# Designing a minibinder against a nuclear transport factor 2 family protein

Our target was a nuclear transport factor 2 family protein from Zoogloea, or possibly one domain of it.

Target sequence: MSDTHNLVVERLAISDVIISYATALDTRDWGLLRSILTDRVAIDYTSFDPDLDLEMDAAEWVHRVRGLAGFDATQHLSTNHRHHIDGDTATCISYMHAGHFLKHEGEDYACFLYGYYTSELVRSAAGWKVCKVKLSITARHGDARVFGWAFSKIP

We began with a 94-residue minibinder: EEKRKRKRELVKIFSGGVRIDAYLDEDGVLEVKIEDDDHVVEVEVKINDENLRAEIFKAVFKAMEEYEDDDDDNDEFDDDIYFRLFFIVLFLDL

Co-folded model of the target and the binder:
């Protein structure tokens, strides 16, 4: 009972952190995004290029992803959460479906990414924090040019 | 002697017979070159440090649009090359 209850509570807490990542991006809440990350984060986007696997300050990662604000709207859906908890560390696999919408030179464009995150988390005094994000892309649909257009707007 | 400036290679991709290169020299001049067997597009812009990553996105994607506009072979870039370029620039240590 208590071990099963604790596991349920911990899985919900981890899922809240993972969902907060998506919510922070779409609401442009960079403070929320920073709050759910450890001070240093590992970012693995080798799905796009084998060299895209590096570690940086969380503040720097948050700064780079601010370019999402160049879209008129984004919507990240986080679903199908799978957890593995081992003491003070955990992993969570979460499916991602992300829409990116932009009016450019009078025309409406959209681009969608499909895939899943493999997130690593550590328990801290303030709760679970994400220390590693791996993105695995399975499909894309729409006009990919919107990404360069959106991010070129944001300093 | 005339090529004394050091250049930092930011992007180097060869895909589908098309070569994409981007370099930044110590004076803040960004050069983007896209070429195939038939033609070449070059974009050159002076940028400052306050908005370096955004200016790289702007220049690279402008060069890609100019290449696609000039290429009558209807060999447009596919989405995979756009995403690869996008994330390479996002991950640059600037």
């Amino acid at each position: 009972m208590s071990d099963t209850h604790n596991l349920v509570v911990e899985r919900l807490a981890i899922s809240d952190v993972i969902i907060s990542y998506a919510t922070a991006l779409d609401t442009r809440d960079w403070g929320l995004l920073r709050s759910i990350l450890t001070d240093r984060v590992a970012i693995d986007y080798t799905s796009f290029d084998p060299d895209l696997d590096l570690e940086m300050d969380a503040a720097e990662w948050v700064h780079r992803v601010r370019g999402l604000a160049g879209f008129d709207a984004t919507q990240h859906l986080s679903t199908n959460h799978r957890h593995h908890i081992d003491g003070d560390t955990a992993t969570c696999i979460s499916y991602m479906h992300a829409g990116h919408f932009l009016k450019h030179e009078g025309e409406d464009y959209a681009c969608f990414l499909y895939g899943y995150y493999t997130s690593e988390l550590v328990r801290s005094a303030a709760g679970w924090k994400v220390c590693k994000v791996k993105l695995s892309i399975t499909a894309r649909h729409g006009d990919a040019r919107v990404f360069g257009w959106a991010f070129s707007k944001i300093p | 002697e005339e090529k004394r400036k050091r250049k930092r290679e930011l992007v180097k991709i060869f895909s589908g017979g098309v070569r994409i290169d981007a370099y930044l020299d110590e004076d803040g001049v960004l050069e983007v070159k896209i070429e195939d067997d038939d033609h070449v597009v070059e974009v050159e812009v002076k940028i400052n440090d306050e908005n370096l990553r955004a200016e790289i996105f702007k220049a690279v994607f402008k060069a890609m649009e100019e290449y696609e506009d000039d290429d009558d072979d209807n060999d447009e870039f596919d989405d995979d090359i756009y995403f690869r370029l996008f994330f390479i620039v996002l991950f640059l240590d600037l």

The site on the target combined a hydrophobic surface, including Y45, F48, L52, F147 and F151, with charged residues such as D49, R64 and R140. The binder faced it with two helices, the first contributing positions 53 to 65 and the second positions 79 to 91.

All the structures and effects here came from a computer model, so they are plausible predictions that no experiment has checked. A script chose the replacements and made them on the best design so far, which I'll call the template. Numbered positions always belong to the binder.

## Charged and aromatic contacts

The first design combined R to Y at position 53, D to Y at position 80 and F to V at position 87. The arginine had formed a salt bridge with target E60, the aspartate one with target R140, and the phenylalanine had rested on target Y45 and F48. Predicted binding was weaker, so the template stayed. The tyrosines lay against target R64 and R140, while the valine kept the phenylalanine's partners and added L52. Both salt bridges were gone, a plausible cost, though no single replacement could be blamed.

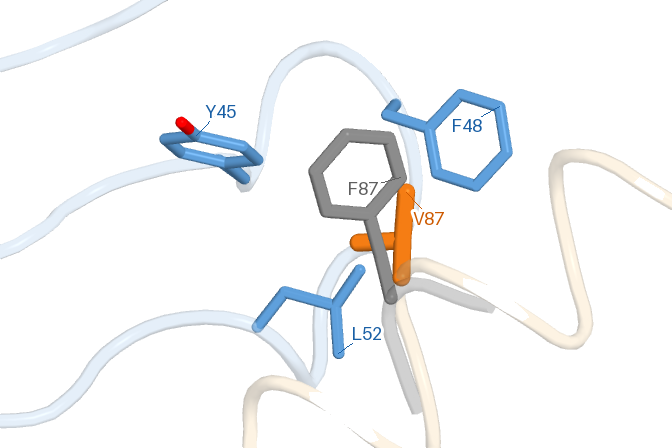
F to V at position 87 beside target Y45, F48 and L52, with the old side chain gray, the new one orange and target residues blue, as in all the close-ups. Each close-up shows one of several predicted models, with close polar atoms joined by dashes; the text goes by what most predictions agree on, which may be fewer bonds.

Next came E to L at position 50, in a loop where the glutamate had no lasting contact with the target. This was a far poorer predicted binder, and it was dropped. The leucine found no partner either, and binder E65 stopped packing against target W149. The contacts didn't explain so large an effect.

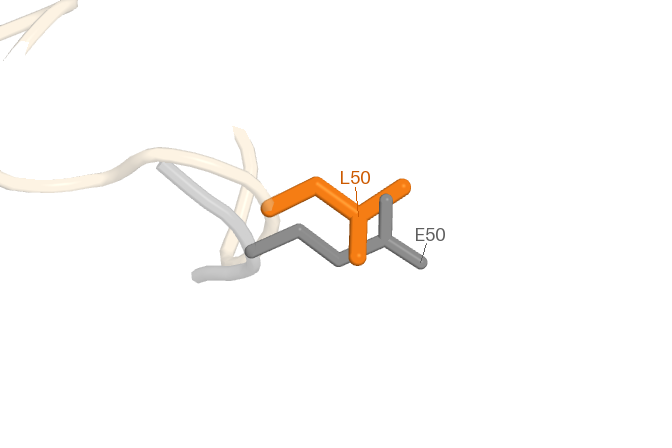
E to L at position 50, with no target residue near enough to be drawn.

Then we had K to L at position 58, D to S at position 80 and R to F at position 84. The lysine had touched target S152, and the aspartate and arginine had paired with target R140 and D49, respectively. Together, these were predicted to impair binding severely and were set aside. The leucine only grazed S152, the serine had no steady partner, and the phenylalanine just brushed target F48. Salt bridges had been traded for very little packing, which probably contributed.

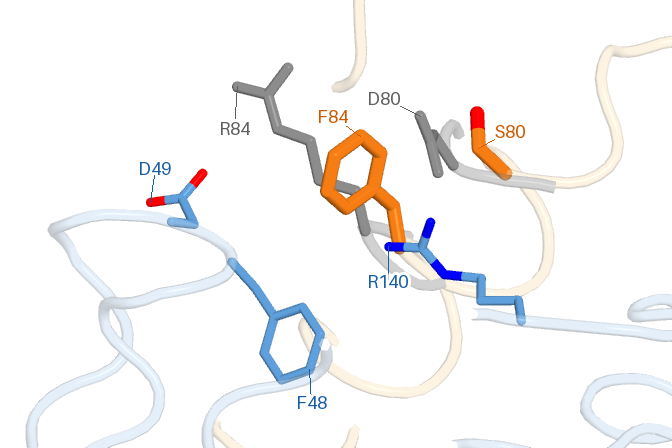
R to F at position 84 and D to S at position 80, with target F48, D49 and R140.

## Along the second helix

At position 86 we tried F to R, replacing a ring that lay against target F147 and F151. The result was a poorer predicted binder, and the phenylalanine stayed. Arginine reached the same target rings, but it brought a charge to a greasy surface, and the cost of shedding its water may have outweighed that packing.

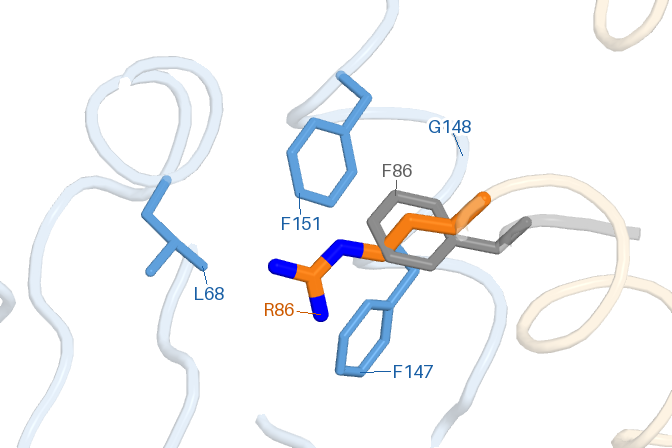
F to R at position 86, with target L68, F147, G148 and F151.

Just past the helix came L to E at position 92, where the leucine's backbone had hydrogen-bonded to target R64. Predicted binding weakened, so we kept the leucine. You might expect glutamate to pair with that arginine, but it hardly made contact, and the backbone bond disappeared. Binder positions 51, 54 and 57 also lost contacts, suggesting that the binder had shifted.

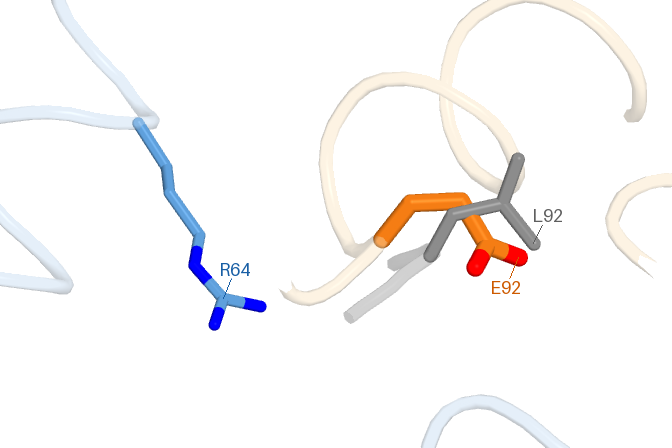
L to E at position 92, with target R64.

The next design had only F to L at position 87, the ring against target Y45 and F48. Predicted binding was essentially unchanged, and the template stood. Leucine kept both contacts and added target L52, so a sizeable aliphatic side chain could apparently do the ring's job.

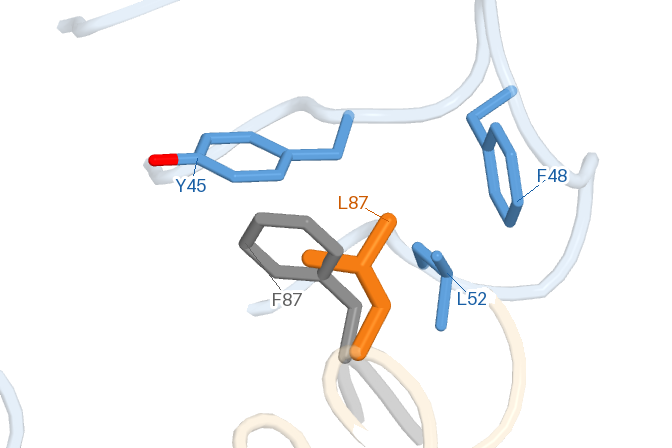
F to L at position 87, with target Y45, F48 and L52.

We then saw R to F at position 84 by itself, replacing the partner of target D49. Predicted binding was much weaker, and the arginine was retained. Again the phenylalanine scarcely reached target F48, and it could offer the carboxylate no opposite charge. This replacement alone could thus have accounted for the earlier loss, when it came with changes at positions 58 and 80.

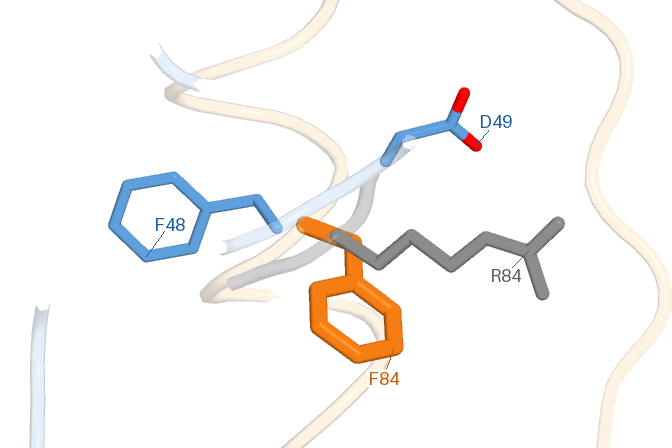
R to F at position 84, with target F48 and D49.

Another design brought together D to E at position 80, F to Y at position 86 and F to W at position 87. The old residues had met target R140, the F147 and F151 pair, and the Y45 and F48 pair, respectively. These conservative replacements were predicted to impair binding and were not kept. Both new rings held their partners, and the tyrosine added a hydrogen bond to the backbone of target G67. But the longer glutamate lost the salt bridge, and first-helix contacts with target S152 fell away. The extra bulk may have disturbed the fit.

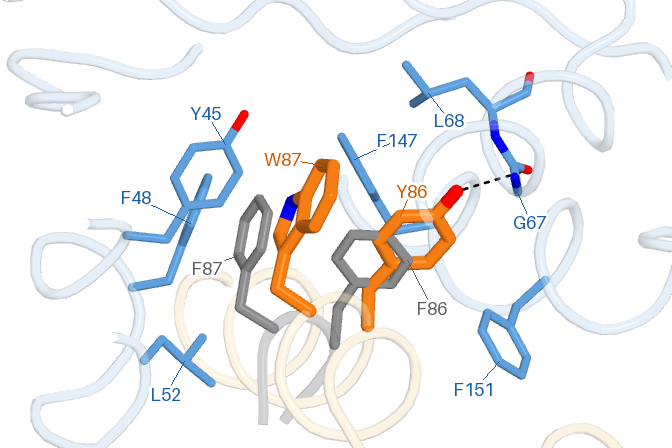
F to Y at position 86 and F to W at position 87, with target residues including Y45, F48, G67, F147 and F151.

## Across both helices

Now take F to R at position 61, F to W at position 91 and D to S at position 93. The first phenylalanine had packed against target R145 and G148, the second had nestled among target I43, Y45, L52, L54 and W61, and the aspartate had only skimmed target R64. This made a much poorer predicted binder, which we left behind. The tryptophan kept the old contacts and the serine hydrogen-bonded to R64, but the new arginine moved to target S152, and binder R53 lost its salt bridge. Repulsion from R145 or crowding around the tryptophan could have been responsible.

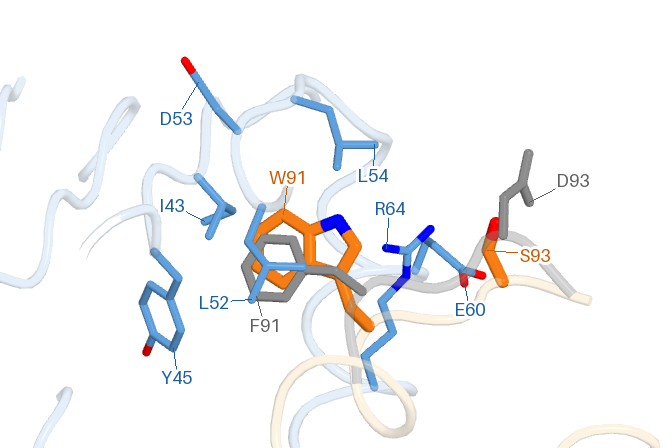
F to W at position 91 and D to S at position 93, with target residues including I43, Y45, L52, L54 and R64.

We moved on to E to K at position 65, D to W at position 80 and F to N at position 83. The glutamate had hydrogen-bonded to target W149, the aspartate had paired with target R140, and the phenylalanine had sat among target F48, C111, L113, R140, A144 and F147. The design was about level in predicted binding and did not replace the template. The lysine had no steady contact, and the asparagine retained only F48. However, the tryptophan packed against target F48 and I137, perhaps compensating for the lost ring.

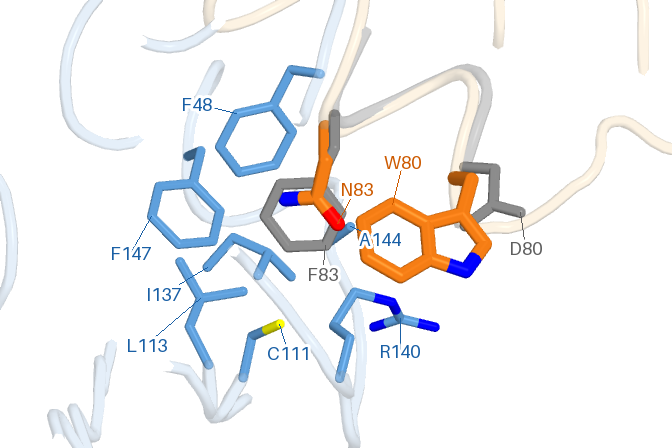
F to N at position 83 and D to W at position 80, with target residues including F48, L113, I137, R140 and F147.

Then came F to T at position 57, F to M at position 83 and F to M at position 91. The first ring had touched target F151 and S152, while the others had filled the hollows around target L113 and L54, respectively. Predicted binding was stronger, and this became the new template. The threonine rested on target G148, and binder K58 gained a backbone hydrogen bond to S152. Both methionines kept most of the rings' contacts, giving up target C111 at position 83 and target W61 at position 91. Flexible hydrophobic chains may have fitted more comfortably, though the gain belonged to the set as a whole.

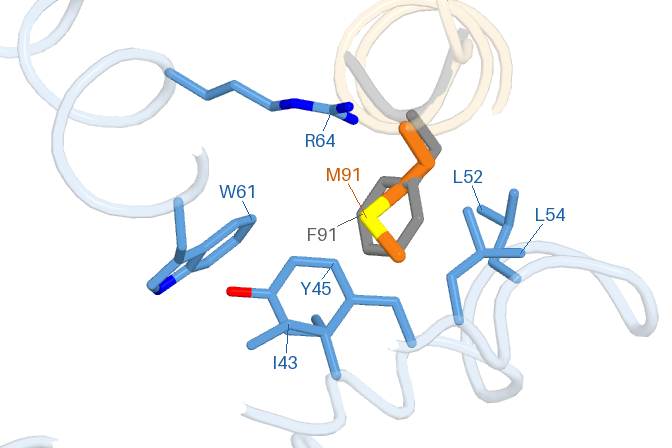
F to M at position 91, with target I43, Y45, L52, L54, W61 and R64.

On that template we tried A to S at position 54, where alanine touched target S152. Predicted binding hardly moved, and the alanine remained. The serine hydrogen-bonded to the backbone of S152, but such a bond may merely have replaced one with water.

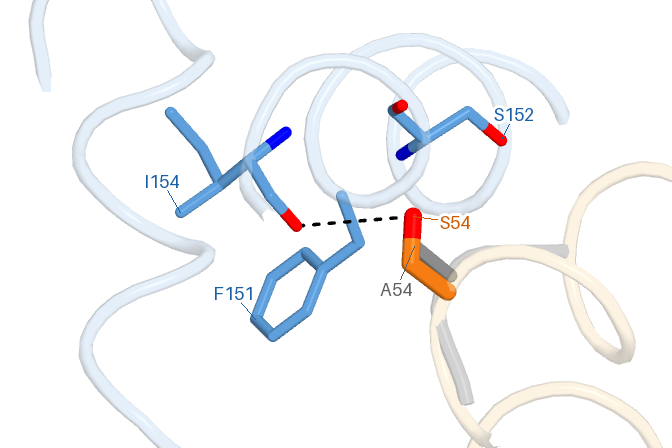
A to S at position 54, with target F151, S152 and I154.

The following design carried N to S at position 51, F to M at position 61 and F to M at position 87. The asparagine had touched target P155, the first ring target R145 and G148, and the second target Y45 and F48. It was a poorer predicted binder, so the template held. All these contacts survived, and the methionines added target W149 and F147, respectively, although binder K58 and E65 lost contacts. The cause was unclear, but methionine was evidently no general recipe.

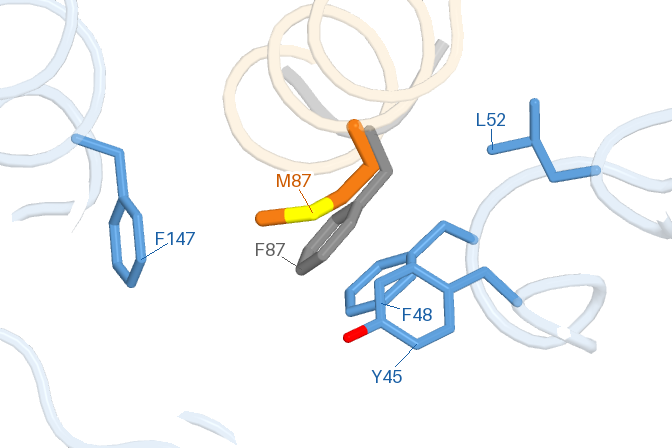
F to M at position 87, with target Y45, F48, L52 and F147.

## The second helix and its neighbours

Next were Y to W at position 82, F to V at position 86 and M to I at position 91. The tyrosine had lain against target A144 and R145, the phenylalanine against target F147 and F151, and the methionine among target I43, Y45, L52 and L54. Predicted binding fell sharply, and none was carried forward. Tryptophan and valine kept the old partners, but isoleucine no longer reached I43, and binder L90 lost target W61. Shorter, beta-branched side chains may have filled the surface less well and suited the helix less.

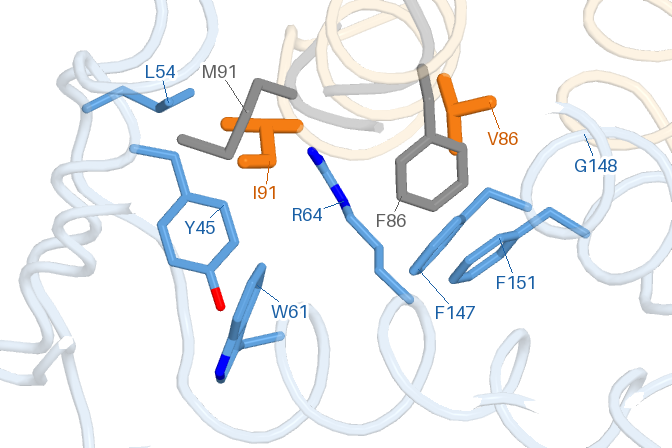
M to I at position 91 and F to V at position 86, with target residues including Y45, L54, F147 and F151.

At position 79 we made D to Q, replacing an aspartate that, in this template, formed a salt bridge with target R140. This was predicted to improve binding, and it was adopted. The glutamine packed against target R140 and D143 and hydrogen-bonded to the backbone of target A144. Meanwhile binder E76 gained a salt bridge to R140, which also kept its partner at position 80. A longer, neutral amide probably sat more easily beside the negative D143 while other acids served the arginine.

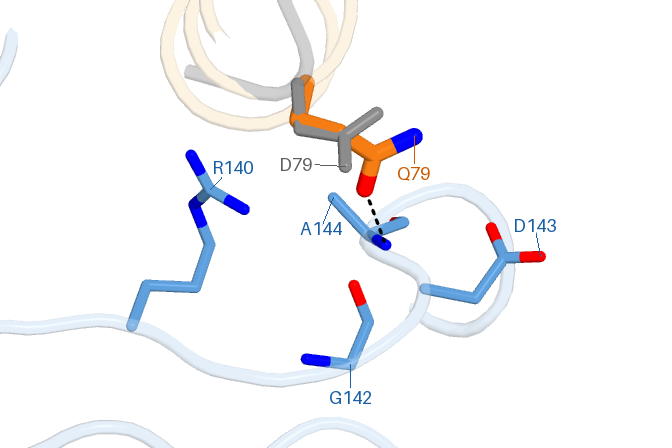
D to Q at position 79, with target R140, G142, D143 and A144.

## What this target wants

That design was the best overall, a better predicted binder than the start, with a confidently modelled interface. It carried F to T at position 57, D to Q at position 79, and F to M at positions 83 and 91.

Final sequence: EEKRKRKRELVKIFSGGVRIDAYLDEDGVLEVKIEDDDHVVEVEVKINDENLRAEITKAVFKAMEEYEDDDDDNDEFDQDIYMRLFFIVLMLDL

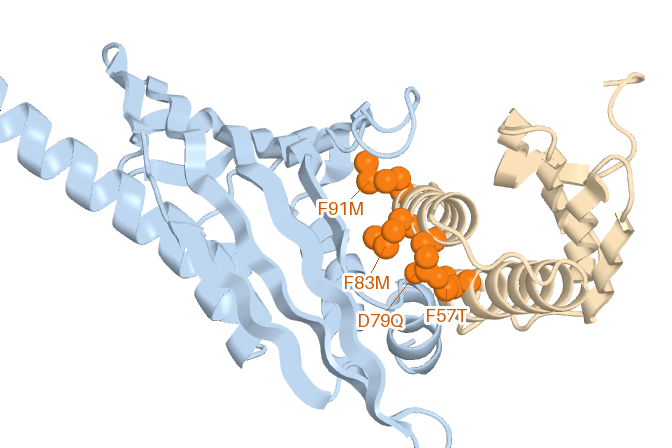
The whole final complex, with the target pale blue, the binder pale orange and the side chains that differ from the start as orange spheres.

The predictions favored a hydrophobic face on the second helix: methionine at positions 83 and 91, adopted together with threonine at 57, phenylalanine at 86, and phenylalanine or leucine at 87. Around that face they favored arginine at 84 for target D49, a neutral amide at 79 near target D143, and leucine at 92, whose backbone met target R64. Acids at 76 and 80 paired with target R140, although the one at 80 was replaceable in one combination. On the first helix, arginine at 53 and phenylalanine at 61 persisted but were never tested alone, and position 54 accepted alanine or serine.

The predictions argued against trading the arginine at 84 for a ring, placing a positive charge at 86 or a negative one at 92, and, less certainly, putting beta-branched residues at 86 and 91 together. They also favored keeping glutamate at position 50 over leucine, even though it made no steady contact with the target.